The surface this binder covers, on a sensory transduction regulator from Micromonosporaceae, is built from two helices, neighboring strands and the loops between them. It mixes nonpolar side chains with exposed backbone groups and some charged residues. The binder, a 70-residue helical miniprotein, lays its second helix across this surface, with the first helix alongside.

Target sequence: MRAEWRTLCAADDMRVRGKRITVSFANERSHDVQVLDEGDSYLLTAVVAEADDLDPGQDAARAAWRRNRHSSLVGFRIDEEGRLIAQAWTPKDGLTPEAFHTLVRTVAREADRYEFWLTGSDDR

Starting binder: MSEEEKIELLAEKYAKKIKKYFKEDGINLSKKDKKILIEIAVMNQLYIYNPEISYSVRLEIVDKVRKLVL

Folding the sequences together gives this model.
Amino acid sequence: MRAEWRTLCAADDMRVRGKRITVSFANERSHDVQVLDEGDSYLLTAVVAEADDLDPGQDAARAAWRRNRHSSLVGFRIDEEGRLIAQAWTPKDGLTPEAFHTLVRTVAREADRYEFWLTGSDDR
Amino acid sequence: MSEEEKIELLAEKYAKKIKKYFKEDGINLSKKDKKILIEIAVMNQLYIYNPEISYSVRLEIVDKVRKLVL
């Protein structure tokens, strides 16, 4: 059985386990990106913060809305479980290893940056 | 504003953002790689900000952005 997206993950900074890619950064931080195969496309997601780690109410959703204005490849949203997630869609057709690497790294990096910002290194 | 005018404005807006992104981080990306990344970026942004736009119109915007960027 051939796993198409897994063949695109041949990079030193990526380790695949099941449906998850662990992306490693130079500062020894890492972030997991989950791959969902939707038939003609992939959906890539990374958890930025669990619901319990977010301030109650609309501040997280409003902040995600503002952050989306500055991102080209990744969208931030609150999911059905109240988690803040980073998400990117990609078609399978025409997808190259370099484009996939760029997308996965961007999802992981943006999620990790946002998580770092939210969890106490920057109060705001 | 007509639908055509809205399409042109969105295409110009996204082309500007994507050109900036590629200028900062596009050294190792081929034209083929940029072409698919444009589709990814435009589609993700339209889903967030203009979910009312039909799929066929979204593809039209993607094509216009490609012409402006590439």

All structures and changes in binding described here are computational predictions, unconfirmed by measurement. Each variant is made from, and compared with, the best design so far, called the parent. Binder residues discussed are numbered 60 or below, and target residues 65 or above.

## Variant 1: position 21

The mutation is tyrosine 21 to phenylalanine, in the first helix, where the tyrosine rests on target Leu73. The complex is predicted to be tighter than with the parent, and the mutation is kept. Phe21 holds Leu73 and adds Thr102, while binder Ile48 picks up Trp65. Without its hydroxyl, the ring probably fits this partly nonpolar patch more easily.

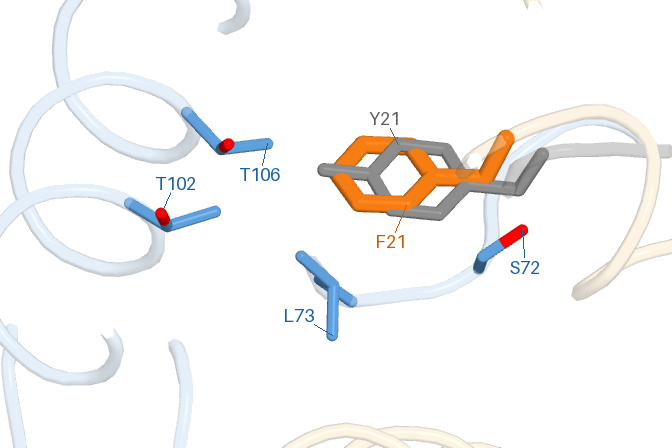
Tyrosine 21 to phenylalanine near target Leu73 and Thr102, with the old side chain gray, the new one orange and target residues blue. Dashes in these pictures mark polar contacts in a single prediction; only those that persist from model to model count as bonds in the text.

## Variant 2: position 48

Isoleucine 48 to phenylalanine alters a residue late in the second helix that lies against target Trp65 and Asn68. Predicted affinity comes out ahead, so this becomes the parent. The ring instead meets Gly75, Arg77 and Gln87 on the target's strands. Glycine has no side chain, which plausibly leaves room for a broad, flat ring.

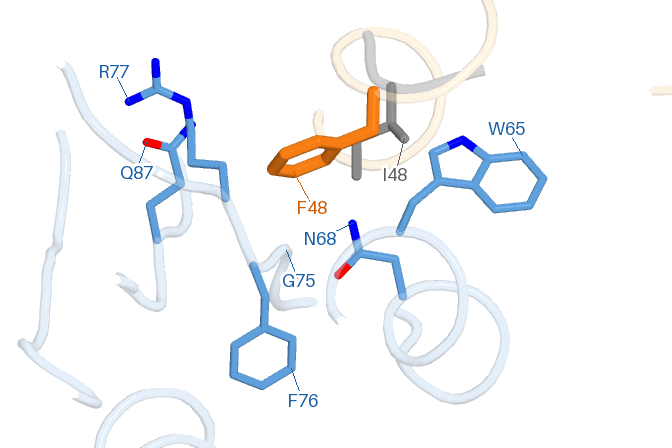
Isoleucine 48 to phenylalanine, with target Trp65, Asn68, Gly75, Arg77 and Gln87.

## Variant 3: position 33

Aspartate 33 to isoleucine replaces a second-helix residue that hydrogen-bonds to target Thr96. It is expected to lower affinity sharply, and no reliable bound arrangement emerges. An isoleucine side chain cannot hydrogen-bond, so the loss of that polar link is a likely cause.

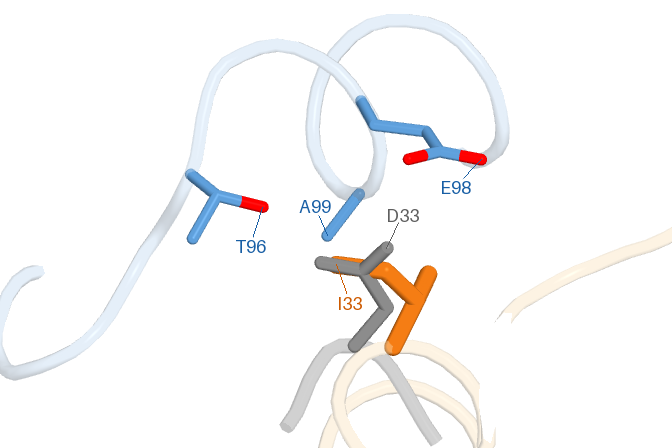
Aspartate 33 to isoleucine beside target Thr96, Glu98 and Ala99.

## Variant 4: position 39

Glutamate 39 to glutamine changes a second-helix residue that only grazes target Trp89 and Pro91. The computed effect on binding is unfavorable. Gln39 still brushes Pro91, and such faint contacts do not explain the decline.

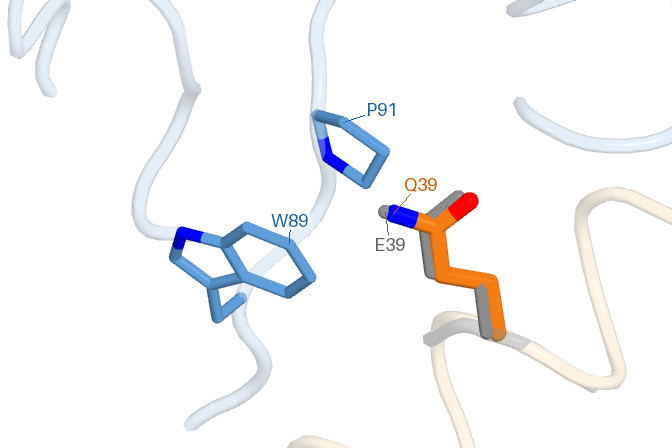
Glutamate 39 to glutamine near target Trp89 and Pro91.

## Variant 5: position 40

Midway along the second helix, isoleucine 40 to leucine changes a side chain nestled against target Leu73, Thr90 and Leu103. Under this mutation, predicted binding is far worse, and the binder cannot be placed with confidence. Leucine is equally large and greasy but branches farther from the backbone, suggesting that this site selects for shape.

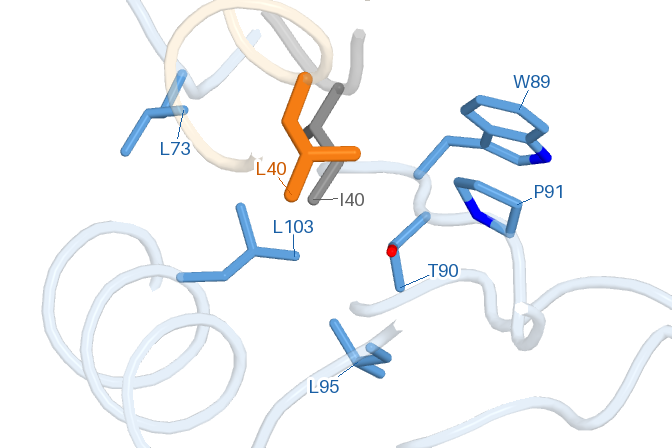
Isoleucine 40 to leucine among target Leu73, Thr90 and Leu103.

## Variant 6: position 45

Glutamine 45 to alanine shortens a second-helix residue that hydrogen-bonds to the backbone of target Ser71. The modelled complex is much looser than with the parent. Ala45 makes no lasting target contact, and binder Leu37 loses Leu73. The glutamine probably pins the helix to this loop, which a methyl group cannot do.

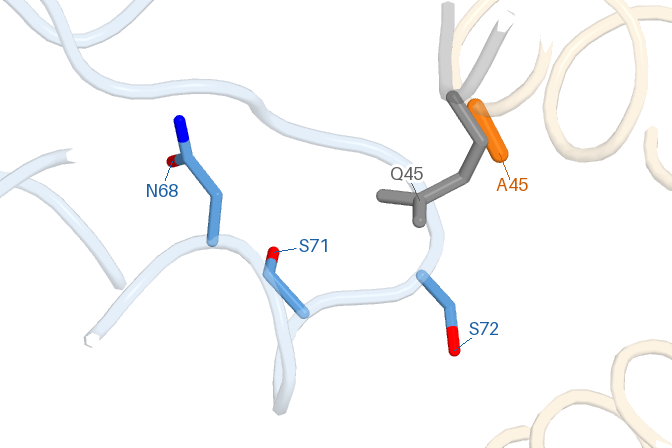
Glutamine 45 to alanine near target Asn68, Ser71 and Ser72.

## Variant 7: positions 17, 29 and 37

This variant combines lysine 17 to glutamate, leucine 29 to valine and leucine 37 to isoleucine. In the first helix, Lys17 hydrogen-bonds to the backbone of target Ser71. Leu29, in a loop, touches Glu98, and Leu37, in the second helix, covers Leu73, Ala99 and Thr102.

Predicted affinity falls far behind the parent's, with no dependable model of the complex. Glutamate cannot donate lysine's hydrogen bond, and both leucine replacements change shape, but the blame cannot be divided from this variant alone.

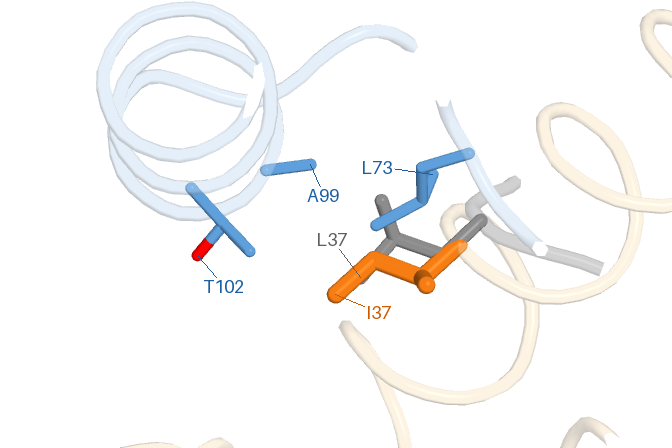
Leucine 37 to isoleucine beside target Leu73, Ala99 and Thr102.

## Variant 8: position 33

Aspartate 33 to histidine again changes the partner of target Thr96. It is expected to weaken binding greatly, and the binder's placement becomes uncertain. Histidine can form hydrogen bonds, so polarity alone seems insufficient; the size and geometry of the carboxylate probably matter.

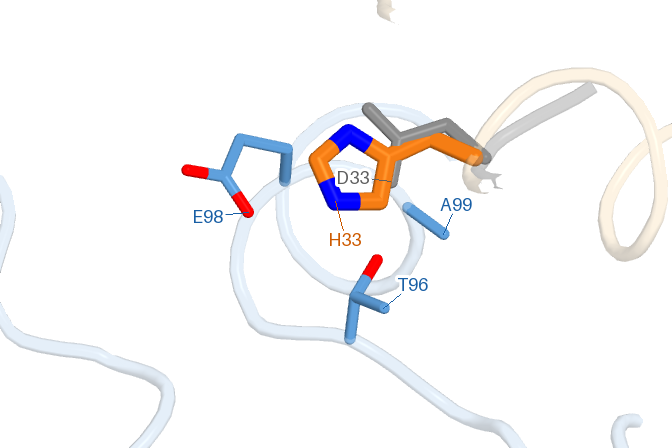
Aspartate 33 to histidine beside target Thr96, Glu98 and Ala99.

## Variant 9: position 40

Isoleucine 40 to asparagine puts an amide where the parent contacts target Leu73, Thr90 and Leu103. The predicted effect is strongly unfavorable, with no convincing bound structure. Burying an amide among nonpolar groups is costly, and asparagine, like leucine, lacks the branching that seems to fit here.

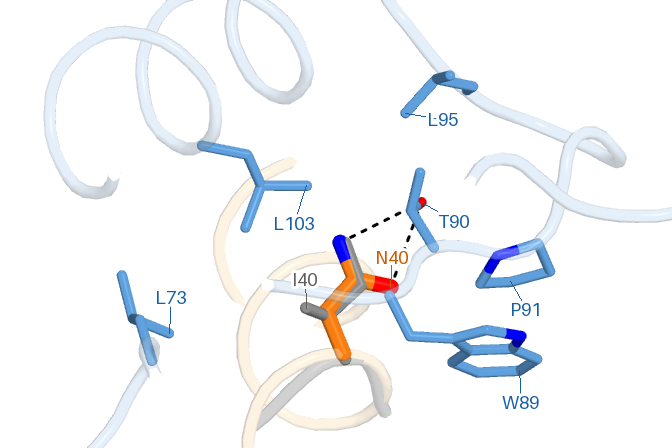
Isoleucine 40 to asparagine among target Leu73, Thr90 and Leu103.

## Variant 10: position 39

Glutamate 39 to methionine swaps the residue skimming target Trp89 and Pro91 for a flexible, uncharged one. Computed binding is essentially unaffected, and the parent stays. Met39 only brushes Trp89. The negative charge therefore looks dispensable, and its removal is an unlikely explanation for the glutamine result.

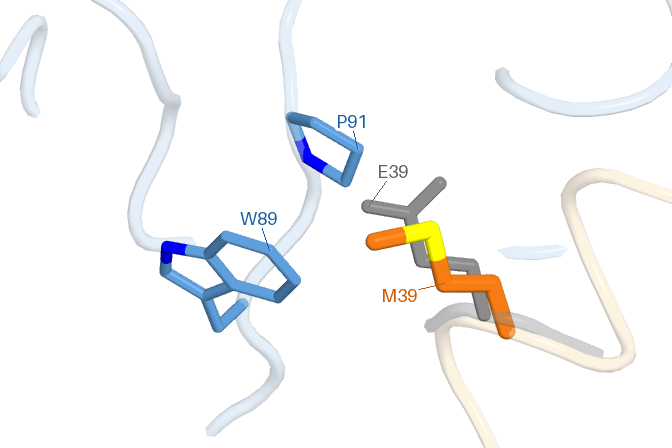
Glutamate 39 to methionine near target Trp89 and Pro91.

## Variant 11: position 37

Leucine 37 to isoleucine now comes alone, at the contact with target Leu73, Ala99 and Thr102. The complex is predicted to be looser than with the parent. Ile37 keeps those partners, but binder Ile36 moves from Pro91 to Leu95 and Ala99, and Phe48 loses Gln87. Branching near the backbone may nudge the whole helix. The decline is smaller than in variant 7, suggesting that one or both of the other mutations there added harm.

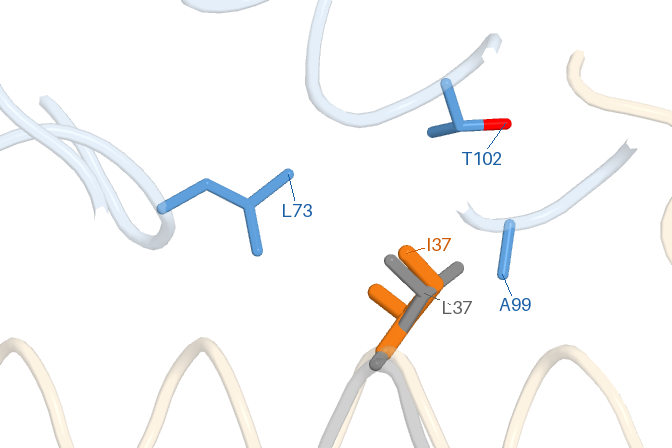
Leucine 37 to isoleucine against target Leu73, Ala99 and Thr102.

## Variant 12: position 36

Isoleucine 36 to histidine changes a second-helix residue that leans on target Pro91. Predicted affinity comes out far behind. His36 retains Pro91, reaches Leu95 and hydrogen-bonds to Thr90, so added contacts are no guarantee of improvement. The ring may be too bulky or polar for this spot.

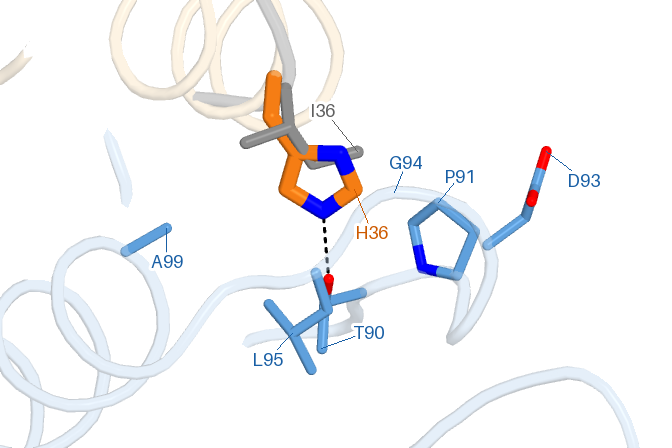
Isoleucine 36 to histidine near target Thr90, Pro91 and Leu95.

## Variant 13: position 41

Alanine 41 to valine enlarges a second-helix residue sitting against target Ser72. It is expected to reduce affinity severely, and no trustworthy docking results. The helix probably passes so close to the target loop that the extra methyl groups have no room.

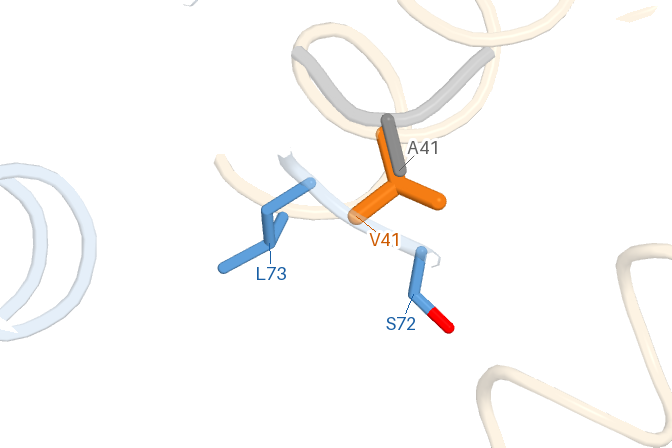
Alanine 41 to valine beside target Ser72 and Leu73.

## Variant 14: position 36

Isoleucine 36 to methionine lengthens the side chain on target Pro91. The modelled effect on binding is unfavorable, though less so than with histidine. Met36 spreads over Pro91, Gly94, Leu95 and Ala99, and binder Ala41 gains Leu73. Both replacements reach farther yet fare worse, which suggests that a compact nonpolar group suits this loop.

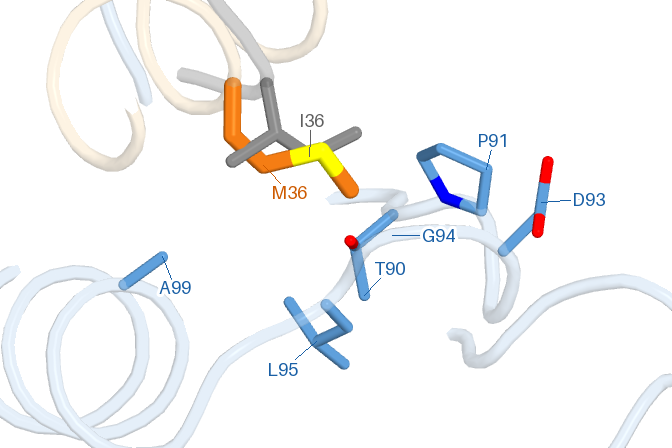
Isoleucine 36 to methionine among target Pro91, Gly94, Leu95 and Ala99.

## Variant 15: positions 17, 25 and 60

Here the mutations are lysine 17 to arginine, aspartate 25 to glutamate and glutamate 60 to lysine. Lys17 bonds to the backbone of target Ser71, Asp25 in the same helix scarcely reaches Arg109, and Glu60 in the third helix has no stable target contact.

With these changes, predicted binding is better, and all three are carried forward. Arg17 bonds to the backbone of Arg69, the longer Glu25 forms a salt bridge with Arg109, and Lys60 stays clear of the target. Nearby packing shifts: binder Phe21 trades Thr102 for Ser72, and Asn44 gains Leu73 as Leu37 loses it. The salt bridge is an appealing explanation, but no mutation is tested alone.

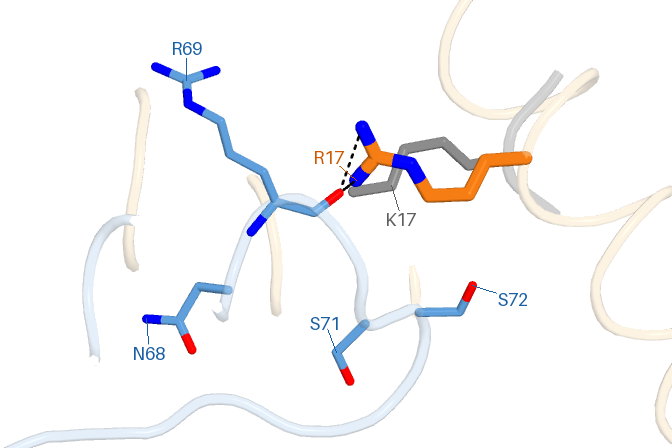
Lysine 17 to arginine near target Asn68, Arg69, Ser71 and Ser72.

## Variant 16: positions 25, 43 and 48

This variant joins glutamate 25 to tyrosine, methionine 43 to glutamine and phenylalanine 48 to threonine. In the parent, Glu25 pairs with target Arg109, Met43 in the second helix lies on Trp89, and Phe48 covers Gly75, Phe76 and Gln87.

The predicted complex is far looser. Tyr25 lies against Arg109 and hydrogen-bonds to Glu110, but Gln43 has no persistent partner and Thr48 merely grazes Trp65. Binder Ile36 and Asn44 also lose contacts. Giving up both the salt bridge and nonpolar cover on the strands probably explains the drop, though the individual shares are unknown.

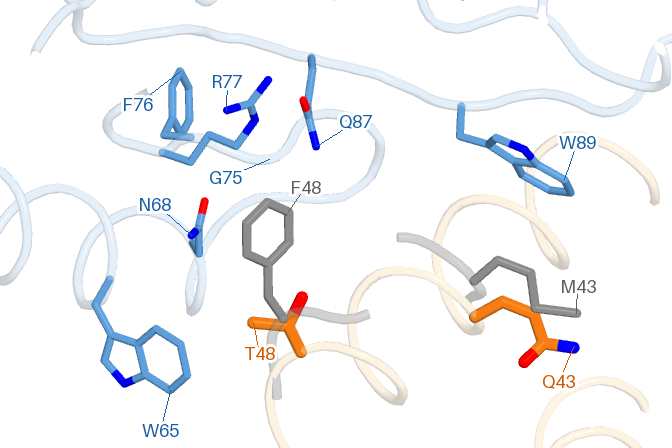
Phenylalanine 48 to threonine and methionine 43 to glutamine, with target Trp65, Gly75, Phe76, Gln87 and Trp89.

## Variant 17: position 39

Glutamate 39 to tyrosine puts a ring at the position that lightly touches target Trp89 and Pro91. Computed affinity trails the parent's by a wide margin. Tyr39 settles on both residues, but binder Met43 loses Trp89, Ile36 loses Pro91 and Asn44 loses Leu73. The ring appears to displace neighbors that already serve this surface.

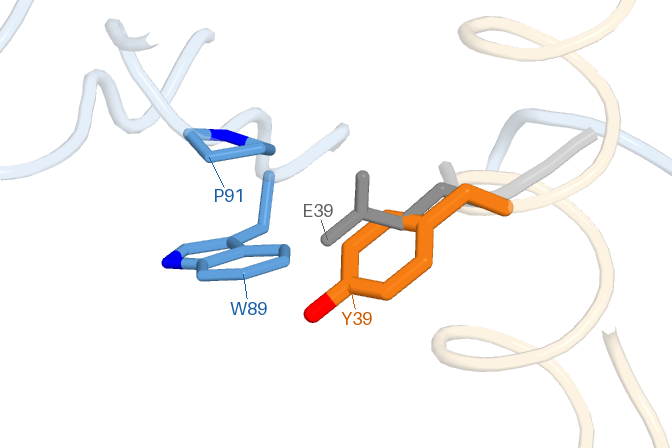
Glutamate 39 to tyrosine against target Trp89 and Pro91.

## Variant 18: positions 21, 33 and 44

The mutations are phenylalanine 21 to tyrosine, aspartate 33 to glutamate and asparagine 44 to glutamine. Phe21 contacts target Ser72 and Leu73, and Asp33 bonds to Thr96 close to the like-charged Glu98. Asn44, in the second helix, bonds to the backbone of Val74 and Gly75.

Together they are expected to lower affinity. Tyr21 keeps the same partners, Glu33 keeps its bond while pressing on Glu98 and Ala99, and Gln44 bonds instead to the backbone of Leu73 and Gln87. Binder Leu37 trades Ala99 for Leu73. Reversing the first variant may contribute, as may lengthening the polar side chains, but the effects cannot be separated.

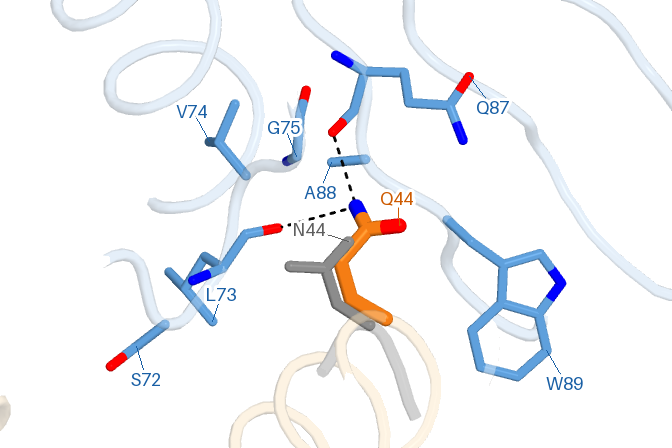
Asparagine 44 to glutamine near target Leu73, Val74, Gly75 and Gln87.

## Variant 19: position 49

Tyrosine 49 to asparagine shrinks a residue late in the second helix that lies on target Trp65, Asn68 and Arg69 and bonds to the backbone of Trp65 and Arg69. The predicted effect is favorable, and the mutation is kept. Asn49 touches Asn68 and bonds to its backbone. Elsewhere, binder Arg17 adds a bond to the Ser71 backbone, Phe21 and Lys32 regain Thr102 and Thr96 respectively, and Asp33 no longer has its charge close to Glu98, though Leu29 loses its contact there. The smaller residue may let the binder seat more comfortably.

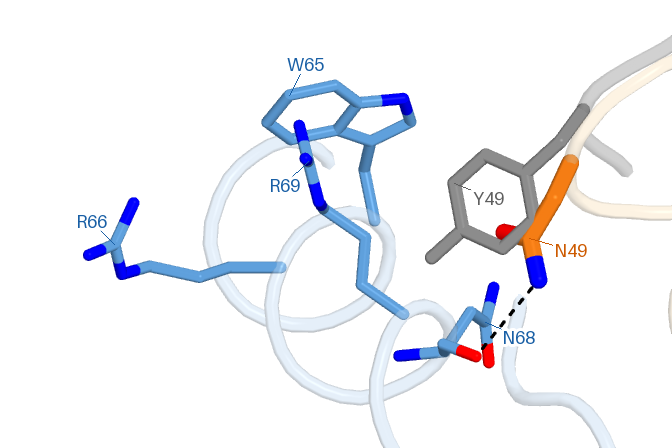
Tyrosine 49 to asparagine near target Trp65, Asn68 and Arg69.

## What the target favors

The best design is variant 19, which differs from the start at Arg17, Phe21, Glu25, Phe48, Asn49 and Lys60. It is predicted to bind far better than the starting binder, through a confidently modelled interface.

Final binder: MSEEEKIELLAEKYAKRIKKFFKEEGINLSKKDKKILIEIAVMNQLYFNNPEISYSVRLKIVDKVRKLVL

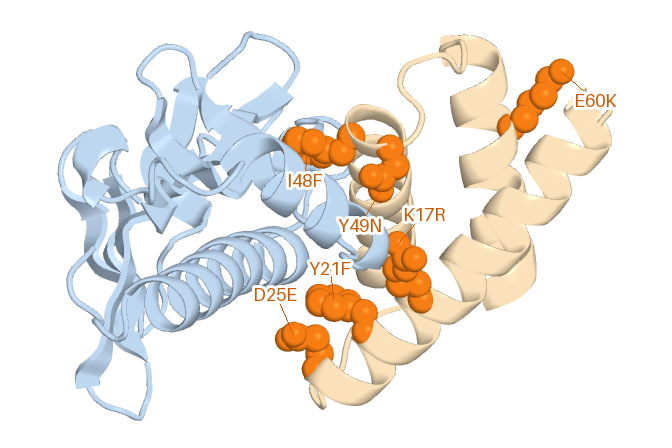
The final complex, with the target pale blue, the binder pale orange and side chains that differ from the start as orange spheres.

The predictions favor a closely fitted nonpolar center on the second helix: Ile36 on target Pro91, Leu37 on Ala99 and Thr102, Ile40 on Thr90 and Leu103, and a small Ala41 against the Ser72–Leu73 loop. Phenylalanine suits position 21, over Leu73, and position 48, over Gly75 and the strands. Met43 covers Trp89, though it is never changed alone.

Around this center, the models favor polar groups with the right reach: Asp33 for target Thr96, Gln45 for the backbone of the Ser71 loop and Asn49 for the backbone of Asn68. The backbone bonds of Arg17 and Asn44, and the salt bridge from Glu25 to Arg109, are supported only by combined mutations.

The predictions argue against extra bulk at binder positions 36 and 41, a tyrosine ring at 39, altered branching at 37 and 40, and removing the carboxylate at 33 or the amide at 45. On this surface, a new contact seems worthwhile only when the rest of the interface stays well seated.